Scientist: The target is a DUF6883 domain-containing protein from Betaproteobacteria: MAAEMLPGVECAQVERRKVLDYLLATAHPDGGPKARFFLARGARADAWETFANILIEHARRNPVVGVRDDPQGRARLFQIDCRVPMPDDSAPCIRTVWELRKGAACPRLVTAYPAV

The starting binder is this nanobody: EVQLVESGGGLVQTGDSLRLSCAASGSTSDIFEMAWFRQAPGKQRELVARVRFDDDTEYADFAKVRFTISRDTAKQTVYLQMSSLRPEDTAVYYCAVGTIPRDYWGQGTQVTVSS

Modelled complex:
Amino acid sequence: MAAEMLPGVECAQVERRKVLDYLLATAHPDGGPKARFFLARGARADAWETFANILIEHARRNPVVGVRDDPQGRARLFQIDCRVPMPDDSAPCIRTVWELRKGAACPRLVTAYPAV
Amino acid sequence: EVQLVESGGGLVQTGDSLRLSCAASGSTSDIFEMAWFRQAPGKQRELVARVRFDDDTEYADFAKVRFTISRDTAKQTVYLQMSSLRPEDTAVYYCAVGTIPRDYWGQGTQVTVSS
């Protein structure tokens, strides 16, 4: 069995607000712990596109480890583990979660966090 | 395991407002979204509104103007403020929470809007 890769990864999307207002926002109630993790490994808010590309590269290099439909069957959620190079030369195991809506060509990032 | 308890439903008249609440308990650290769905008799369950923990929101077309979803992170509670209620809003309203491997559902709360 061949490893399953994220469909549409070549055009995968990470929104600017997801990075700046959530994943790298230390004051965000839910995102704060994620932000502290990524910032400690050299992610930078003033280089948000570099961080977005790290998350896309995570999805390009690693197999899908979980798939499920959303409750209405309008989208599929893809779970991807594990390692990605970070700017501090570490390679932590992270999980990225991507959504592909039916009819769309390009998945969009839902969340990312350490998968210890 | 996540447990969900809905409240706030009832019988109201056309034009009234209601606020639904849903409290999540148990293993809540893996939740990334909370949502309200509804199901009228003889119809399929449909999304009303959802909010993700990055504050991304989605509303069904019928809900965009009249309903507002919000949440209180400290209480692990999601709300649905419904205004200008109509008889066609009559349904059982279900709270749902999404975790990566699966969704969890509440038991539902009845909303009935009389003409």
């Amino acid at each position: 069995m061949a490893a399953e890769m994220l469909p549409g990864v070549e055009c995968a999307q990470v929104e600017r607000r997801k990075v700046l207002d959530y994943l790298l926002a230390t004051a965000h109630p839910d995102g704060g712990p994620k932000a502290r993790f990524f910032l400690a490994r050299g992610a930078r808010a003033d280089a948000w596109e570099t961080f977005a590309n790290i998350l896309i590269e995570h999805a390009r290099r690693n197999p899908v480890v979980g798939v499920r439909d959303d409750p209405q069957g309008r989208a599929r959620l893809f779970q991807i583990d594990c390692r990605v190079p970070m700017p501090d030369d570490s390679a932590p195991c992270i999980r990225t979660v991507w959504e592909l809506r039916k009819g769309a060509a390009c998945p969009r990032l839902v969340t990312a966090y350490p998968a210890v | 395991e996540v447990q969900l308890v809905e409240s706030g439903g009832g019988l109201v008249q056309t034009g009234d407002s209601l606020r639904l609440s849903c409290a999540a308990s148990g293993s809540t650290s893996d939740i990334f979204e909370m949502a309200w769905f509804r199901q009228a008799p003889g119809k399929q369950r449909e999304l009303v509104a959802r909010v993700r923990f990055d504050d991304d929101t989605e509303y069904a077309d019928f809900a965009k103007v009249r309903f507002t979803i919000s949440r209180d992170t400290a209480k692990q509670t999601v709300y649905l403020q419904m205004s200008s209620l109509r008889p066609e809003d009559t349904a059982v309203y279900y709270c749902a929470v999404g975790t990566i491997p699966r969704d969890y559902w509440g038991q539902g709360t009845q909303v009935t809007v009389s003409s």

Where do they meet?

Colleague: At a site rich in positive charge. Numbering each chain sequentially, acidic residues in the binder's CDR2 loop pair with target R17, K18, R74 and R101. CDR1 touches the target's hydrophobic L77 and V110, CDR3 meets its R68, Q79 and V97, and the framework covers its P71 and Q72. All structures and outcomes here are computed, not measured.

Scientist: Would D54G, in the binder's CDR2, help or hurt?

Colleague: It is predicted to hurt. Aspartate forms salt bridges with target R17 and K18 and rests against Y22, whereas glycine only grazes R17 and Y22. Binder D55 and D56 lose polar contacts too, so the aspartate probably anchors this stretch.

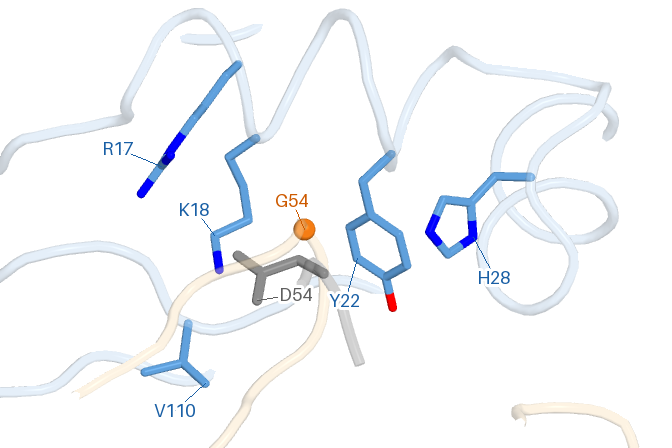
D54G, with the old side chain gray, the new residue orange, and target residues including R17, K18 and Y22 blue. The close-ups each come from a single predicted structure, whose polar contacts are dashed; only those that persist from model to model count as bonds in the text.

Scientist: Would I100K, in CDR3, make a stronger or weaker candidate?

Colleague: Weaker, the predictions suggest. Isoleucine lies against target Q79 and V97, with a backbone hydrogen bond to R68. Lysine keeps only Q79 of these and brings its positive charge near target R95, which likely repels it.

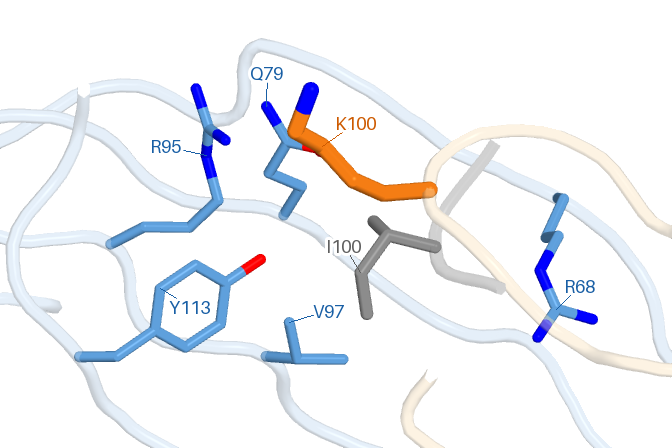
I100K beside target Q79, R95 and V97.

Scientist: Is the mutant with D54K, I100N and P101G predicted to bind more strongly?

Colleague: No, far more weakly, and it has no reliable placement. Lysine facing target R17 and K18 could be repelled, but the two CDR3 mutations may contribute too.

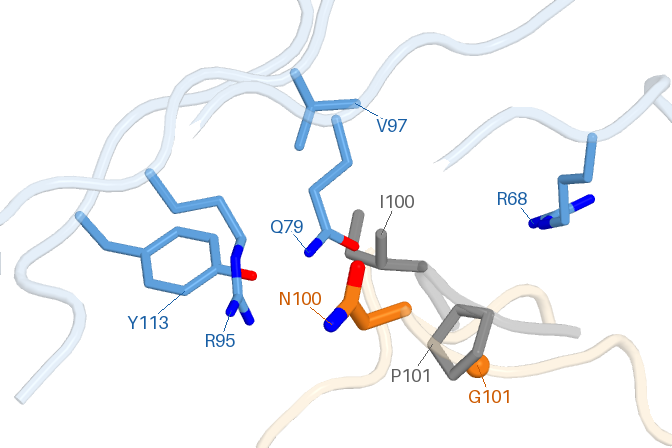
I100N and P101G overlaid on the earlier pose, near target R68, Q79 and V97.

Scientist: Would D54Y help or hurt?

Colleague: It is expected to hurt badly, leaving the binding arrangement uncertain. Like glycine, tyrosine lacks the charge for the salt bridges, and its bulk may be a further problem.

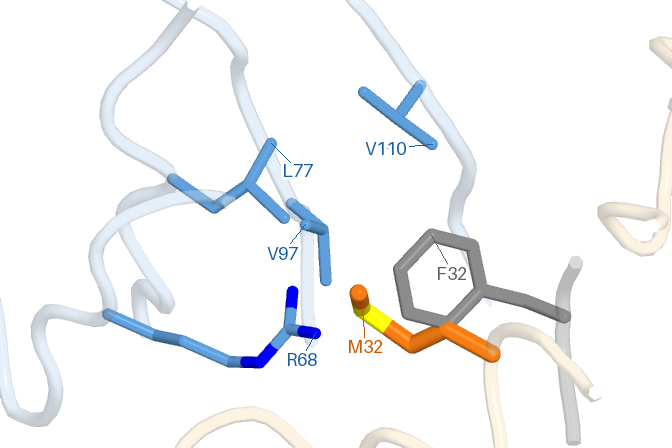
F32M among target R68, L77, V97 and V110.

Scientist: Stepping back one mutant, to just before D54Y, would F32M, D55Y and R102S together make a stronger or weaker candidate?

Colleague: Much weaker, as modelled, with no dependable pose. They replace a CDR1 ring touching target L77 and V110, a CDR2 hydrogen bond partner for target H28, and a peripheral CDR3 arginine. Their effects cannot be separated.

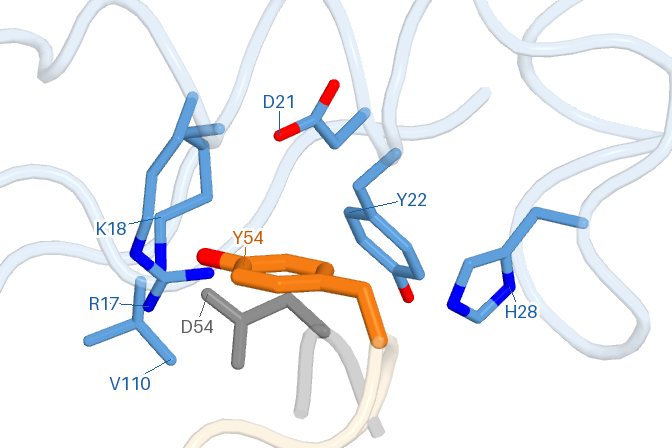
D54Y overlaid on the earlier pose, near target R17, K18 and Y22.

Scientist: Still from the starting design, is T99S in CDR3 predicted to bind more strongly?

Colleague: Yes, much more strongly, and it becomes the best design so far. Both residues make a backbone hydrogen bond to target R68. Elsewhere, binder D30 and E33 gain salt bridges to target R95 and R68, and binder F32 reaches target V97, although binder D56 and I100 each lose a polar contact. Dropping threonine's methyl group may let the loops settle differently.

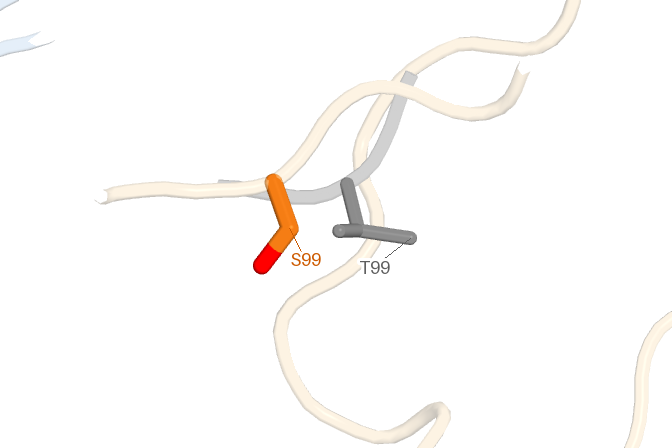
T99S, with no target residue close enough to draw.

Scientist: With S99 in place, would I100P help or hurt?

Colleague: Hurt considerably, by prediction. Isoleucine here spans target G66, V67, L77, F78, Q79 and V97, while proline touches just Q79 and R95. The lost packing, along with hydrogen bonds lost elsewhere, plausibly explains the drop.

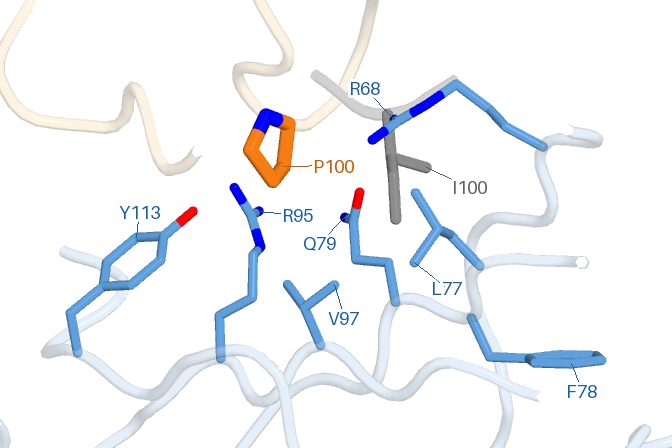
I100P near target L77, F78, Q79, R95 and V97.

Scientist: Would P101R, next door, be stronger or weaker?

Colleague: Weaker, in the model. Both residues only brush target R68. The cost may be indirect: binder E33 loses its salt bridge to that arginine, and binder F32 leaves target V97.

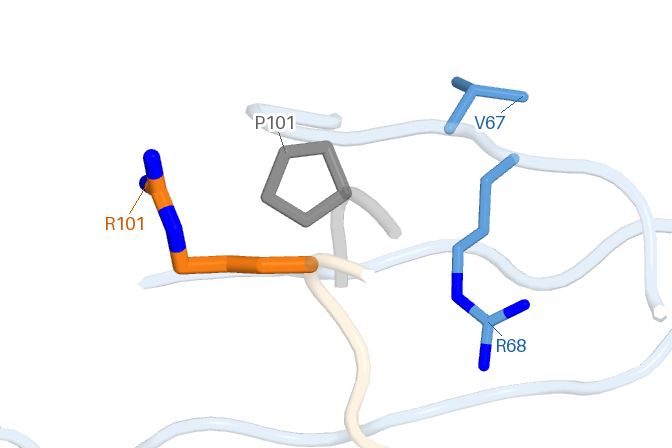
P101R beside target V67 and R68.

Scientist: Are F32L, F53M and D54E together predicted to strengthen binding?

Colleague: No, to weaken it greatly, with no trustworthy placement. Two aromatic rings disappear, one from the hydrophobic patch around target V110 and one from target Y22 and D30. Glutamate keeps the charge at 54 but adds length. Any of these could matter.

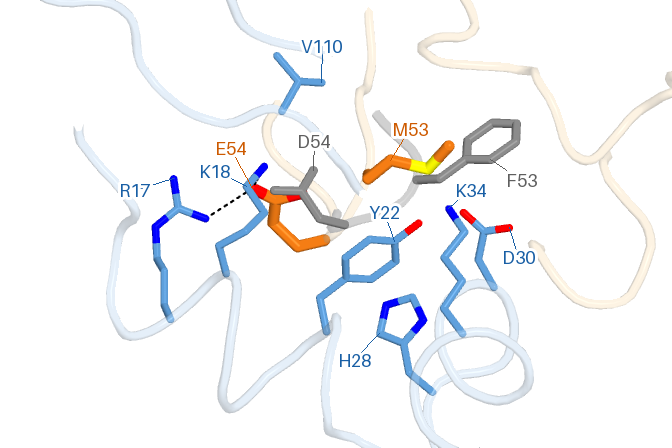
D54E and F53M near target R17, K18, Y22 and D30.

Scientist: Would D55G, S99T and P101R together help or hurt?

Colleague: They are predicted to hurt substantially. Glycine gives up the hydrogen bond to target H28, while threonine keeps the backbone bond to R68 and arginine stays peripheral. The contacts with target R95 and V97 that arrived with serine also vanish, though the reversion is not isolated here.

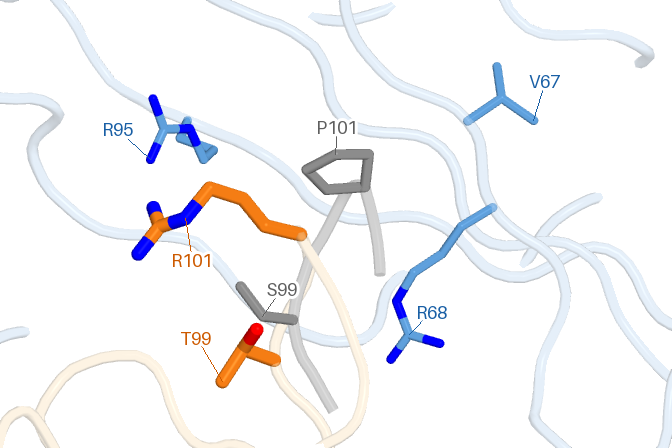
S99T and P101R near target V67, R68 and R95.

Scientist: Would D55G alone be a stronger or weaker candidate?

Colleague: Weaker, according to the predictions. The hydrogen bond from position 55 to target H28 goes again, and a new one from binder F53's backbone apparently cannot compensate. Binder F32, E33 and T73 lose contacts too, perhaps because glycine loosens the loop.

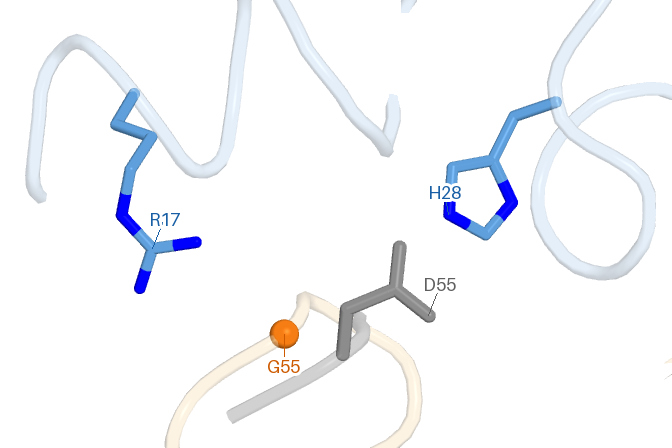
D55G beside target R17 and H28.

Scientist: Is the mutant with S99E, I100P and P101R predicted to bind more strongly?

Colleague: Yes, and it becomes the best design so far. Binder E99 retains the backbone bond to target R68, and P100 sits against target Q79 and V97. Binder R101 now lies along target G66 and Q79, hydrogen bonding to Q79 and the backbone of V65. Since I100P and P101R each fare worse alone, the combination may reshape CDR3 so that arginine can reach, but no single mutation earns the credit.

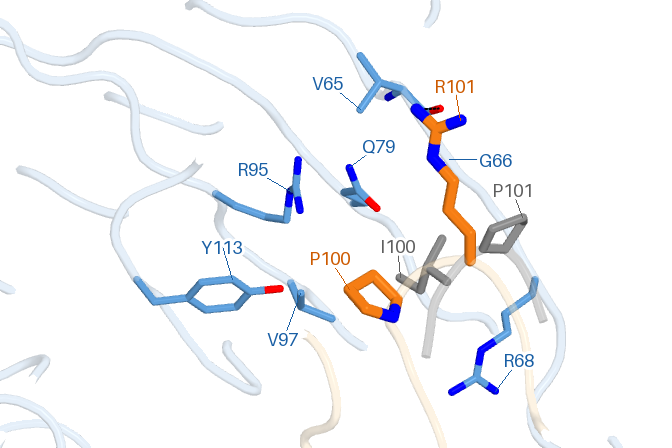
I100P and P101R with target V65, G66, Q79 and V97.

Scientist: Carrying those three forward, would D56S in CDR2 help or hurt?

Colleague: It is computed to hurt severely, with no convincing pose. Aspartate only skims target R108, so direct contacts do not explain this. Longer-range attraction to the basic site is one possibility.

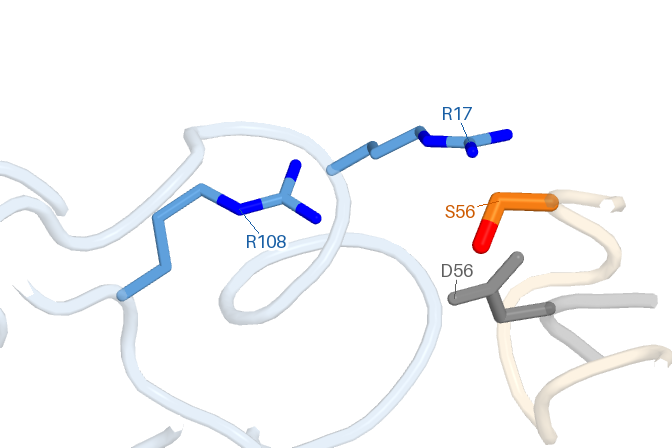
D56S near target R17 and R108.

Scientist: Would F32W, in CDR1, make a stronger or weaker candidate?

Colleague: Far weaker in the predictions, which cannot place it reliably. Phenylalanine fits against target V97, V110 and T111, where tryptophan's larger rings may lack room.

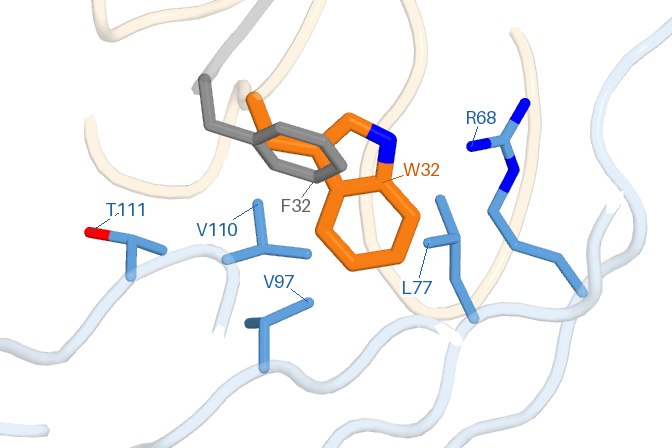
F32W among target L77, V97, V110 and T111.

Scientist: Is the binder's R101P reversion predicted to bind more strongly?

Colleague: No, far more weakly. Arginine's hydrogen bonds to target V65 and Q79 disappear, and the binder shifts, putting proline by target R17, D21, Y22 and H28. In this version of CDR3, arginine seems to hold the pose.

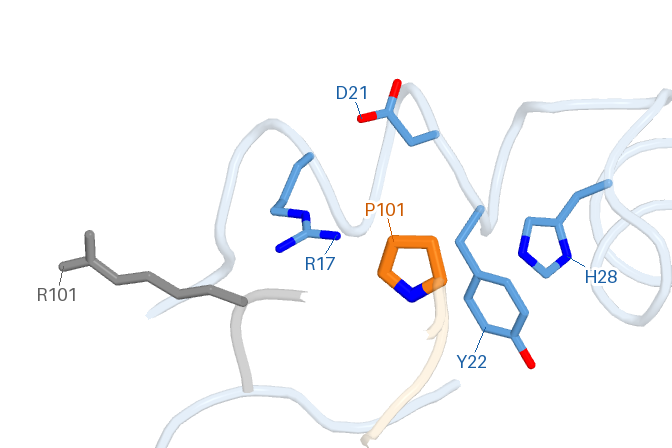
R101P with the old binder overlaid on the new pose, near target R17, D21, Y22 and H28.

Scientist: Would S29T, D55E and R101L together help or hurt?

Colleague: They are expected to hurt greatly, leaving the pose unresolved. Binder S29, in CDR1, hardly meets target Y113. Glutamate lengthens the side chain that bonds to target H28, and leucine cannot make arginine's side-chain hydrogen bonds, but the cause is not isolated.

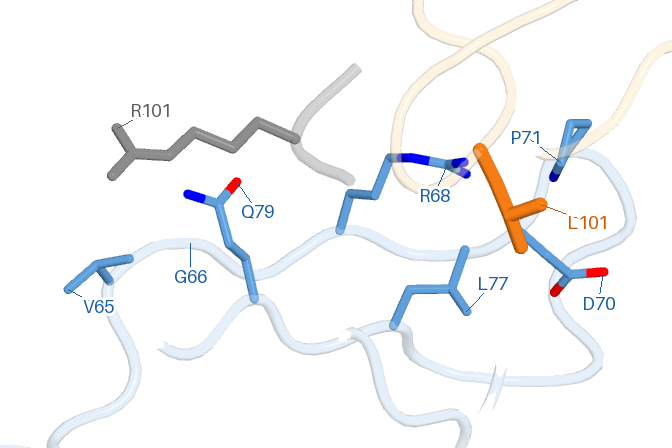
R101L overlaid on the earlier pose, near target V65, G66 and Q79.

Scientist: Which design is best overall?

Colleague: The one carrying T99E, I100P and P101R relative to the start. It is predicted to bind far better, with a confidently modelled interface: EVQLVESGGGLVQTGDSLRLSCAASGSTSDIFEMAWFRQAPGKQRELVARVRFDDDTEYADFAKVRFTISRDTAKQTVYLQMSSLRPEDTAVYYCAVGEPRRDYWGQGTQVTVSS

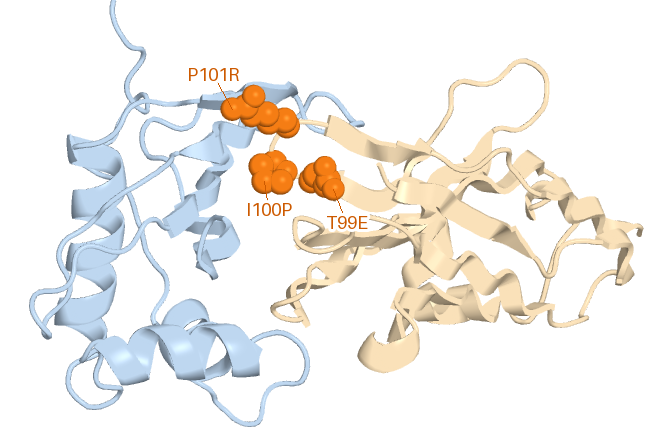
The final complex, with the target pale blue, the binder pale orange and the side chains changed from the start as orange spheres.

Scientist: So what does this target want from a binder?

Colleague: The predictions favor acidic side chains facing its basic ones: binder D30 at target R95, E33 and D103 at R68, D54 at K18, and E58 at R74. They also favor keeping binder D55 for target H28, and D56 despite its sparse contact. Binder R52 and R71 answer the target's acidic E99 and D30.

For packing, they favor phenylalanine at binder position 32, while framework F37, L47 and W105 cover target P71 and Q72. In CDR3, they favor E99, P100 and R101 as a set, or, less strongly, S99 with the original I100 and P101.

They disfavor removing the CDR2 aspartates, enlarging binder F32 to tryptophan, putting lysine near target R95, and introducing either I100P or P101R alone.